Designing a nanobody against the archaeal sulfur reduction protein DsrE

The surface of DsrE covered by this nanobody was mostly helical: a hydrophobic patch of leucine, phenylalanine and methionine, bordered by many acidic side chains and a few arginines.

Target sequence: MKGKEEYIAVVAKDVESQFEALRVALGAVLEEHKSDLYILNHELDFDYMKKICDDCPEEFEDNLEFLTDMRGHLYSNVKENEKYNFTTLSMDEIMKKLKEYNVVIPY

Starting nanobody: EVQLVESGGGLVQAGGSLGLSCSASGLISEILAMGWYRQAPGKQREFVARILSSGFTDYADTVKGRFTISRDNAKNTVYLQMNSLKPEDTAVYYCSSFLSPFRYYWGQGTLVTVSS

Structure prediction before any mutation:
């Protein structure tokens, strides 16, 4: 599998996209790719997830944990997301990092 | 709901071998991954080994060449063969399973103690 790994970034730009972006990143790592998740310009909104379903906040946390166990990285330009183990980067740093991926998937 | 049951933990001398197993039972949907993690006293839980439904395996650098993960798909069971054990391998070993739709399940852990 060495040398077949793709580097993928999945980017969520609003609360409505945060769950779908994470699900796409999970799909990529399950296909033996490296996938990082970027949460831009918003704090993760677990109250929003609770409105979708009672278990959705817990599912989201499970999914974040699995993504990092699969060696995915979590990045955000919003400092408050550090409590969910995101690394905070400036937008300038993020734009530079996004150039390093084979595929960038925006949501 | 899904239950993971580990077995095989115990006390073993340094240089020895031990095999762990973990069976998933309950409302089993599609199992996407199974794996082993460990937690030593006062330390964070760390990845040990993982096997995907595709059969792809991955290992922590600290166990490569000594540990082997395998799976019996028909039994929803994952195994961890641990050889050349060191005192540093002493930990509670946790089985994990990631199922569709994307839920992560954990066993209660089994203690492995490696004495010098």
């Amino acid at each position: 599998m060495k040398g077949k790994e793709e580097y993928i970034a999945v980017v969520a730009k609003d609360v409505e996209s945060q769950f779908e972006a994470l699900r796409v990143a999970l799909g990529a790592v399950l296909e033996e790719h490296k996938s990082d998740l970027y949460i831009l310009n918003h704090e993760l909104d677990f109250d929003y997830m609770k409105k979708i379903c009672d278990d959705c906040p817990e599912e989201f946390e499970d999914n974040l944990e699995f993504l990092t166990d699969m060696r995915g990285h979590l990045y955000s330009n919003v400092k408050e997301n550090e409590k969910y183990n995101f690394t905070t980067l400036s937008m300038d740093e993020i734009m530079k990092k996004l150039k390093e991926y084979n595929v960038v998937i925006p949501y | 709901e899904v239950q993971l049951v580990e077995s095989g933990g115990g006390l073993v001398q340094a240089g020895g071998s031990l095999g762990l197993s973990c069976s998933a039972s309950g409302l089993i949907s599609e199992i996407l991954a199974m794996g082993w993690y460990r937690q030593a006293p006062g330390k964070q839980r760390e990845f040990v080994a993982r096997i995907l439904s595709s059969g792809f395996t991955d290992y922590a650098d600290t166990v490569k060449g000594r540990f082997t993960i395998s799976r019996d798909n028909a039994k929803n069971t994952v195994y961890l063969q641990m050889n050349s054990l060191k005192p540093e391998d002493t930990a509670v070993y946790y089985c994990s399973s990631f199922l569709s739709p994307f839920r992560y399940y954990w066993g209660q852990g089994t203690l492995v103690t490696v004495s010098s």

Residues are numbered sequentially along each chain, not by an antibody scheme. Every structure and outcome here was a computed prediction, not a laboratory measurement.

At the start, the binder's Leu32 and Ala33 (CDR1), Leu52 (CDR2) and Phe98 (CDR3) covered the target's Leu30, Phe66 and Met70, while binder Phe102 lay against target Arg23 and Leu26. From the framework, binder Tyr37 hydrogen-bonded to target Asp69 and binder Arg45 paired with target Glu65. Each step mutated the running best, initially this design, and only improvements were carried forward.

1. In our computational screen, L32Q+R50M+S54D+F102L was predicted to weaken binding. In CDR2, Asp54 replaced serine's hydrogen bond to target Glu32 with a probably repulsive pairing of negative charges, and Met50 lost arginine's bond to the backbone of target Asp69. The pose shifted, bringing binder Leu102 against target Phe19, Leu22 and Phe60, but this new packing evidently did not compensate.

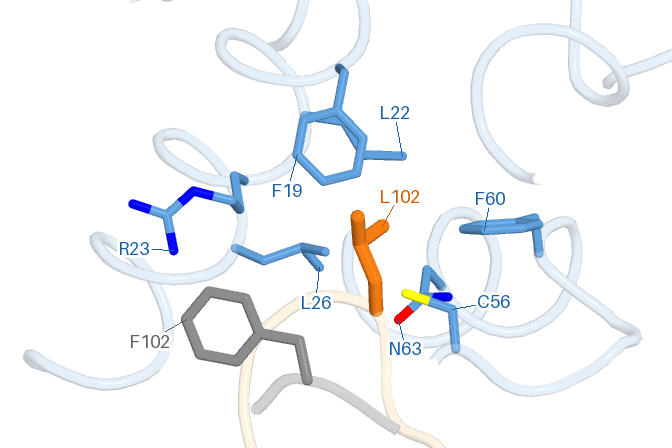
F102L near target Phe19, Leu26 and Phe60, with the old binder laid onto the new pose (old side chain gray, new orange, target residues blue). These views use one predicted model apiece and draw its polar contacts as dashes; a bond that most other predictions lack is treated as absent in the text.

2. The I28E+F102Y+Y104R variant was expected to bind more tightly and became the running best. In CDR3, Arg104 exchanged tyrosine's hydrogen bonds for salt bridges to target Glu65 and Asp69, a plausible fit to this acidic edge. Binder Tyr102 kept phenylalanine's contacts and also reached target Leu30. Binder position 28 made no lasting contact before or after.

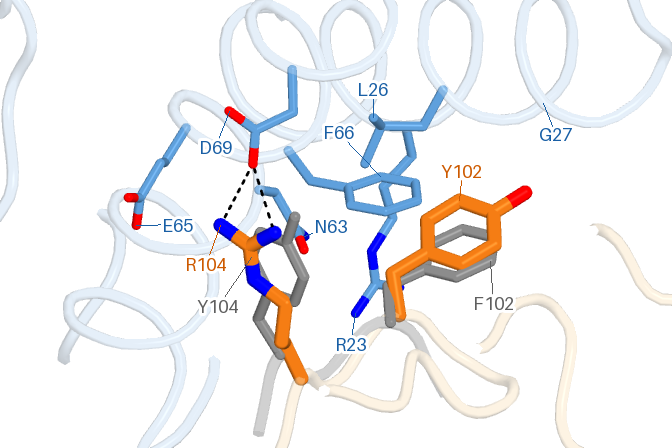
Y104R and F102Y near target Arg23, Leu26, Glu65 and Asp69.

3. The predicted outcome of D58I+Y102H+R103Y was a large loss of binding, with no reliable placement of the nanobody. Binder Asp58 had formed a salt bridge with target Arg71, and binder Arg103 with target Asp55 and Glu59. Their neutral replacements could form none, and histidine offered a smaller, more polar ring at 102.

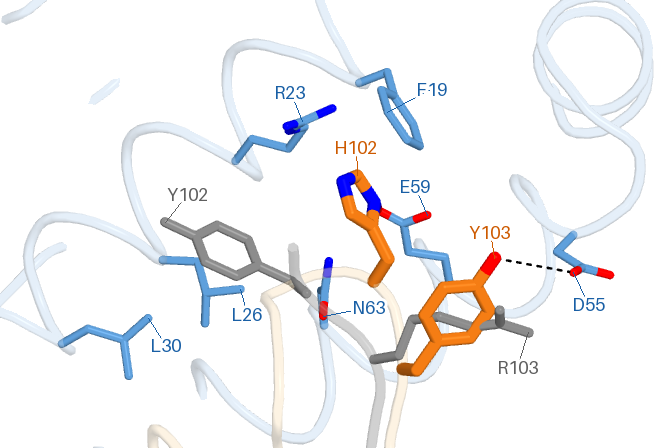
Y102H and R103Y near target Leu26, Asp55 and Glu59.

4. R50E+F56H+F98L was predicted to weaken binding greatly, and the docking became uncertain. Binder Arg50 had bonded to the backbone of target Asp69, so glutamate there may have been repelled by that acid. The binder rings resting on target Glu32 (Phe56) and on target Leu30 and Phe66 (Phe98) changed too, leaving the cause open.

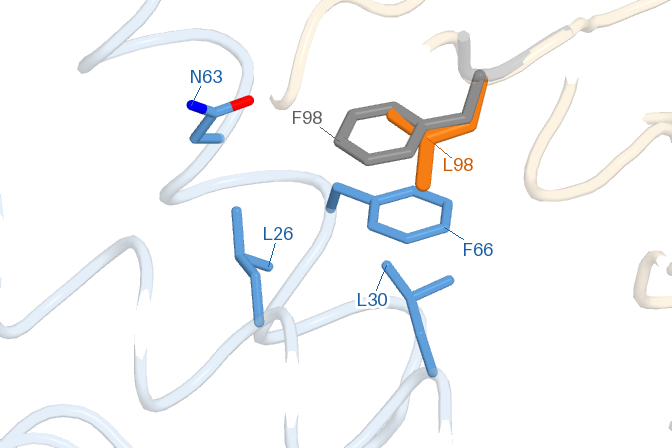
F98L laid onto the earlier pose, near target Leu30 and Phe66.

5. The L32Y+L52F+Y102D+R103K variant was expected to bind far less tightly and yielded no dependable structure. Two binder leucines touching target Leu30 became bulkier aromatics, which may have crowded it. Binder Asp102 also put a charge where tyrosine had covered target Leu26 and Leu30, and carboxylates are costly to bury.

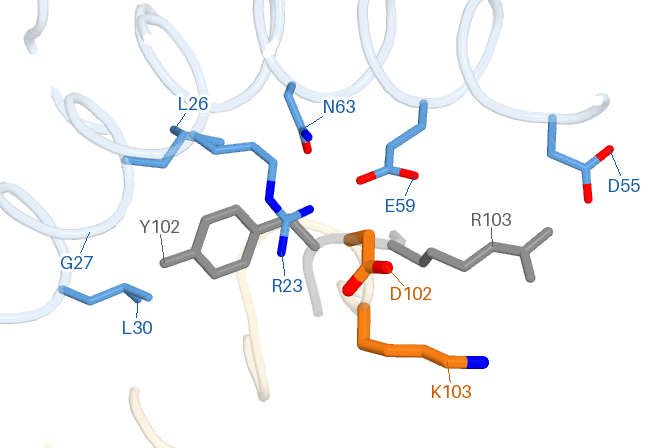
Y102D and R103K near target Leu26, Leu30 and Glu59.

6. The computed outcome of R50N+S54R+F56R+Y59N was a gain in binding, giving a new running best. Where serine and phenylalanine had contacted only target Glu32, binder Arg54 added a salt bridge to target Glu31, and Arg56 one to target Glu5. Binder Asn50 stayed on target Met70 and removed a positive charge from beside target Arg71. Better charge matching across CDR2 probably helped. Binder Asn59 simply kept tyrosine's backbone bond to target Arg71.

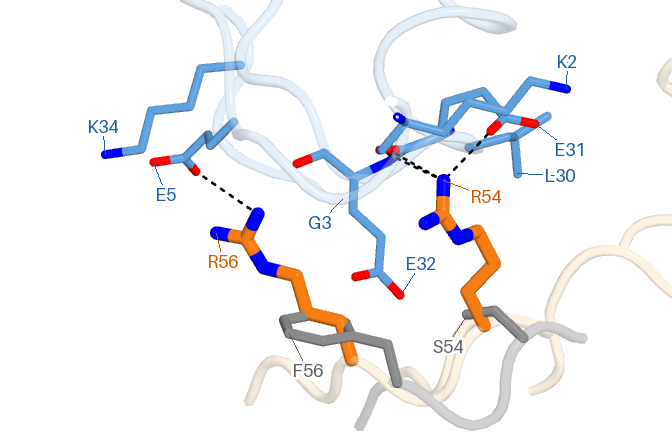
S54R and F56R near target Glu5, Glu31 and Glu32.

7. In the screen, L32V+F98P was predicted to weaken binding sharply. Binder Val32 still touched target Leu30 and Pro98 still touched target Phe66, so the contacts explained little. Both smaller side chains may have filled the patch less well, and proline may have distorted CDR3.

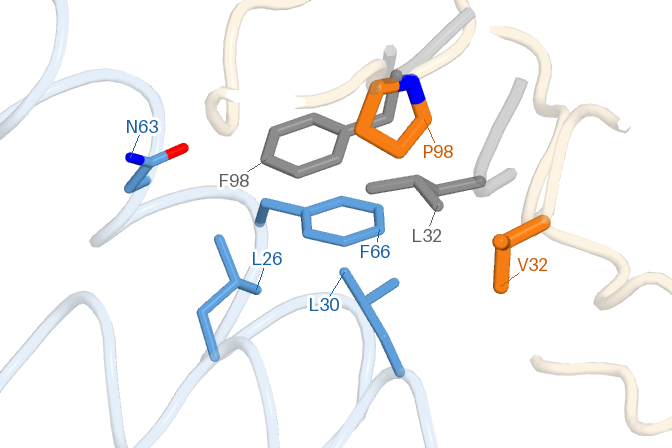
F98P and L32V near target Leu30 and Phe66.

8. The A33V+R56K+R103K variant was modelled as binding much less tightly. Binder Lys56 lost arginine's salt bridge to target Glu5 and its hydrogen bonds to target Glu32, although Lys103 gained a bridge to target Asp55. Binder Val33 stayed on target Phe66, but its extra bulk may have pried the surfaces apart, since binder Asn50 and Asp58 both left target Met70.

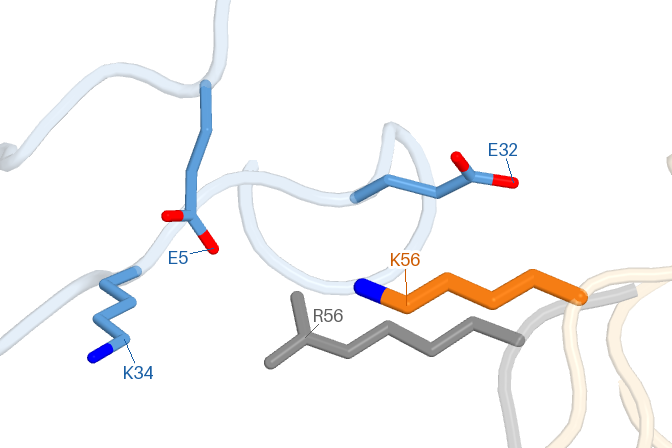
R56K near target Glu5, Glu32 and Lys34.

9. The predicted outcome of Y102D+R103S was a loss of binding. Binder Asp102 abandoned tyrosine's contacts with target Arg23, Leu26 and Leu30 and lay against Asp62, a target acid. Binder Arg103 had only grazed the target, so uncovering the leucines was the likelier cause.

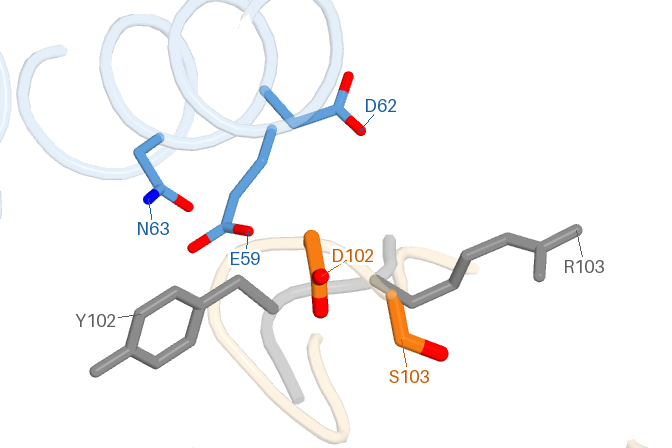
Y102D and R103S near target Glu59 and Asp62, with the old binder laid onto the new pose.

10. L52F+R56L+Y102I was predicted to leave binding about unchanged, so the running best stayed. Binder Ile102 kept all of tyrosine's partners, suggesting that an aromatic ring was dispensable. Binder Leu56 lost the bridge to target Glu5, while Phe52 spread from target Met70 onto Val29, Leu30, Glu32 and Phe66. The added packing may have offset the lost polar contacts.

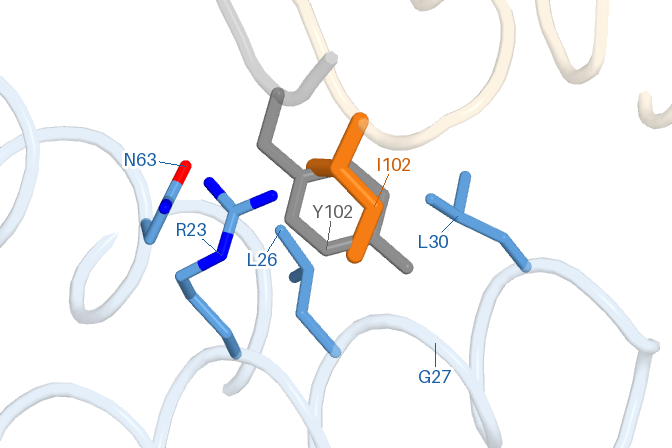
Y102I near target Arg23, Leu26 and Leu30.

11. The I31P+F98L variant was expected to bind more tightly and became the running best. Binder Leu98 touched both target Leu30 and Phe66, whereas phenylalanine had by then reached only Phe66. Binder position 31 made no steady contact, though proline could have stiffened CDR1. F98L had also appeared in step 4, showing why a combined result cannot be pinned on each mutation.

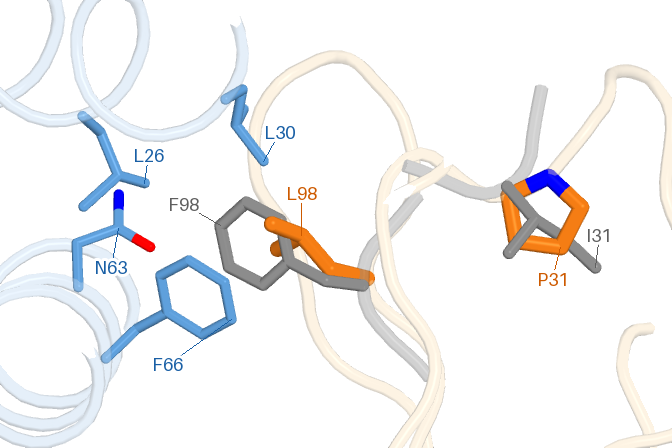
F98L and I31P, shown with target Leu30 and Phe66.

12. The computed outcome of L32I+N50D+N59R was a severe loss of binding, without a credible docked structure. Binder Asp50 put a charge where asparagine had touched target Met70, and Arg59 put a positive charge where the backbone had bonded to target Arg71. Binder Ile32 also changed the shape facing target Leu30. Any of these could have mattered.

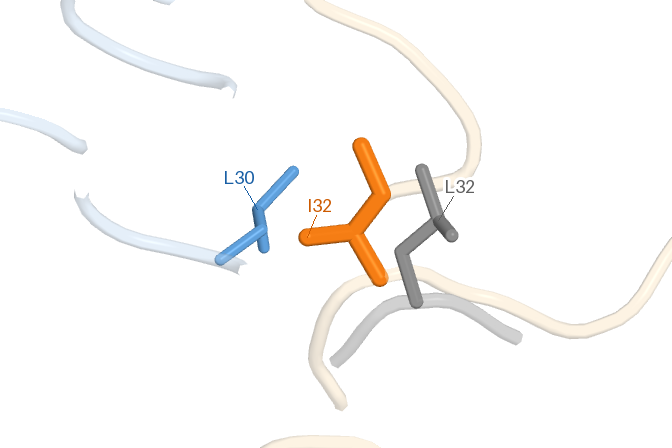
L32I laid onto the earlier pose, beside target Leu30.

13. In the screen, N50R+R56F+D58N+P101D was predicted to weaken binding greatly. Binder Arg50 gained a salt bridge to target Asp69, but Phe56 lost the one to target Glu5 and Asn58 the one to target Arg71. Binder Arg54 also stopped packing against target Glu31 and Glu32, suggesting a looser CDR2. Binder Asp101, like proline, only brushed the target.

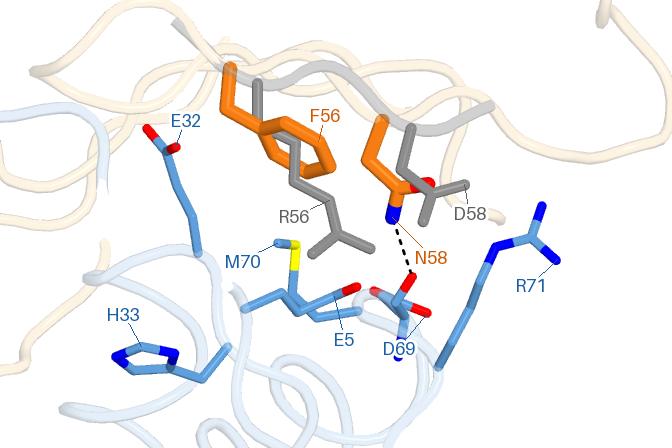
R56F and D58N near target Glu5, Glu32, Met70 and Arg71.

14. The N50G+R54I+G55E+Y102S variant was expected to bind far less tightly, and no trustworthy pose emerged. Binder Ile54 could not keep arginine's bridge to target Glu31, and Glu55 brought an acid to where glycine had bonded to target Glu32. Binder Gly50 and Ser102 probably left target Met70 and Leu26 less covered.

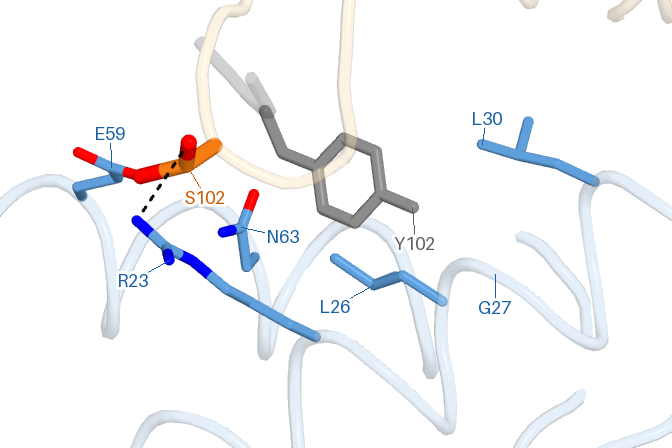
Y102S near target Arg23, Leu26 and Leu30.

15. The predicted outcome of M34R+P101S+R103K was a gain in binding, and it became the running best. The mutated residues explained little: binder Arg34 made no stable contact, Ser101 only skimmed target Arg23, and Lys103 lost arginine's bridge to target Asp55. Binder Arg104, however, gained a salt bridge to target Asp62, so CDR3 may have settled differently.

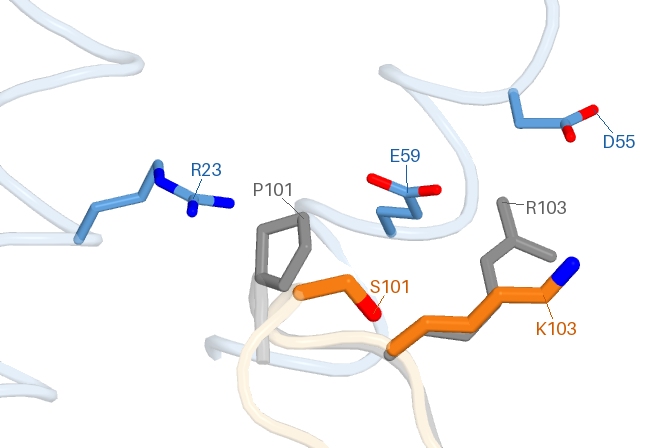
R103K and P101S near target Arg23, Asp55 and Glu59.

16. R54S+D58N+R104I was predicted to weaken binding. Binder Ser54 lost the salt bridge to target Glu31, Asn58 that to target Arg71, and Ile104 those to target Asp62 and Glu65. Although isoleucine kept the packing on target Phe66, removing charge pairs at three places together was probably too costly.

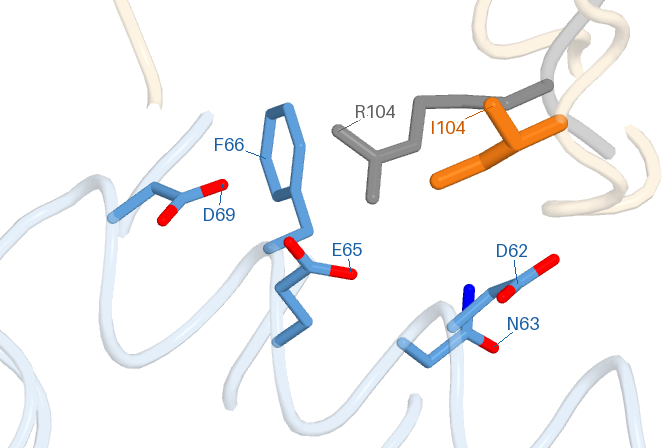
R104I near target Asp62, Glu65 and Phe66.

17. The L32I+R56T+Y102D variant was modelled as binding far less tightly, with no well-supported pose. Binder Thr56 could not replace arginine's bridge to target Glu5, and Asp102 again removed the ring covering target Leu26 and Leu30. Binder Ile32, branched close to the backbone, may also have fitted target Leu30 poorly.

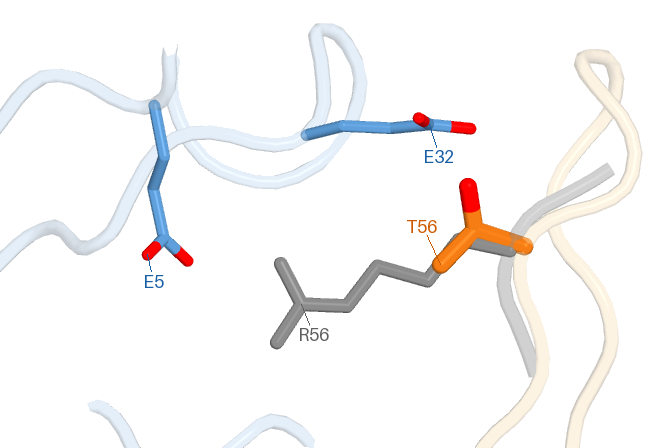
R56T laid onto the earlier pose, near target Glu5 and Glu32.

18. The computed outcome of L32M+N50S+R56L+R104H was no real change in binding, and it was not carried forward. Binder Met32 and Ser50 kept their contacts with target Leu30 and Met70. Binder Leu56 and His104 lost their salt bridges but still packed against target Glu32 and Phe66, respectively, and histidine gained a hydrogen bond to target Asn63. Those bridges therefore seemed replaceable.

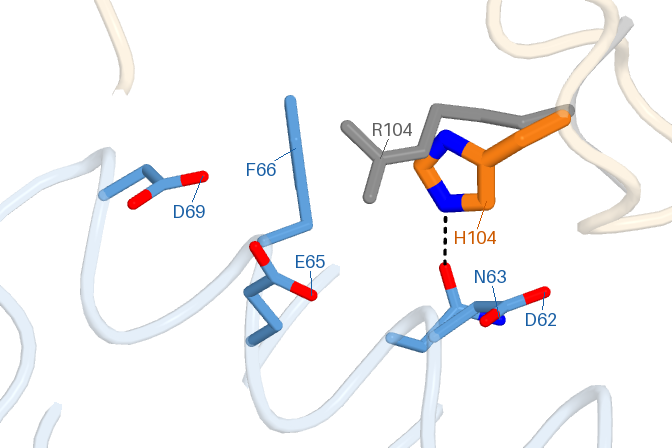
R104H near target Asp62, Asn63 and Phe66.

19. In the screen, L52I+L98K+Y102L was predicted to weaken binding. Binder Lys98 gained a salt bridge to target Asp62 but left target Leu30, as did Leu102. Binder Ile52 left target Met70, and Asp58 lost its bridge to target Arg71. The new charge pair apparently could not repay these losses.

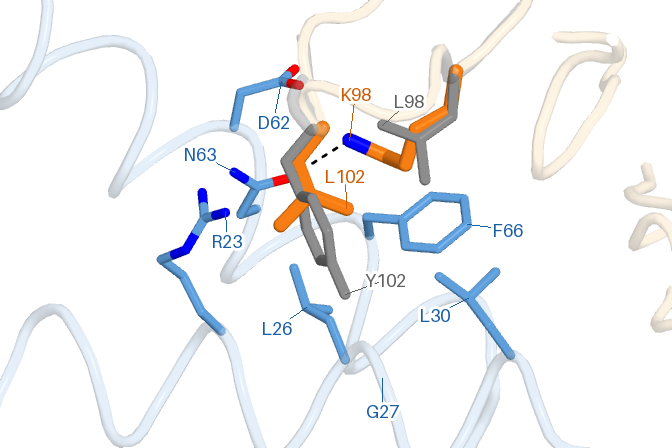
Y102L and L98K near target Leu26, Leu30, Asp62 and Phe66.

The best design overall came from step 15 and carried the mutations of steps 2, 6, 11 and 15. It was predicted to bind far better than the start, with a confidently modelled interface.

Final nanobody: EVQLVESGGGLVQAGGSLGLSCSASGLESEPLARGWYRQAPGKQREFVANILSRGRTDNADTVKGRFTISRDNAKNTVYLQMNSLKPEDTAVYYCSSLLSSYKRYWGQGTLVTVSS

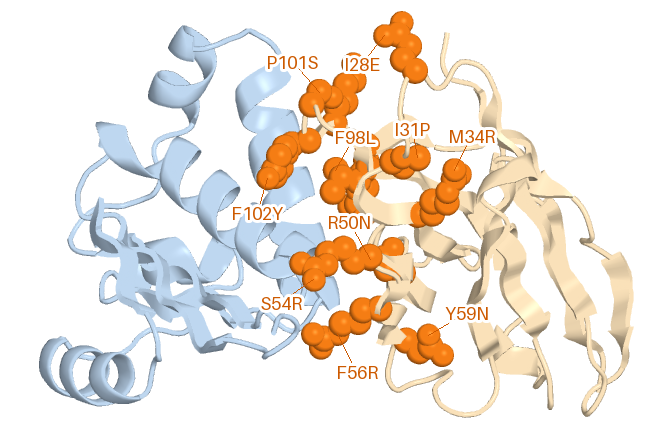
The final complex, with the target pale blue, the binder pale orange and side chains that differ from the start as orange spheres.

The predictions favored hydrophobic cover for the target's Leu26, Leu30, Phe66 and Met70: leucine at binder positions 32, 52 and 98, alanine at 33 and tyrosine at 102. Met32, Phe52 and Ile102 were tolerated in combinations, and binder position 50 suited a small neutral residue such as asparagine.

Around that patch, they favored complementary charges: binder Arg54 for target Glu31, Arg56 for target Glu5, Arg104 for target Asp62 and Glu65, and Asp58 for target Arg71. The bridges from binder positions 56 and 104 could be traded for other contacts, whereas every variant replacing binder Asp58 fared worse. In the framework, binder Tyr37 and Phe47 met target Asp69, Arg45 paired with target Glu65, and Asp61 with target Arg71.

The predictions argued against acids at binder positions 50, 54 and 102, valine or isoleucine at 32, and proline or lysine at 98. Because every step combined mutations, these preferences remain inferences from patterns.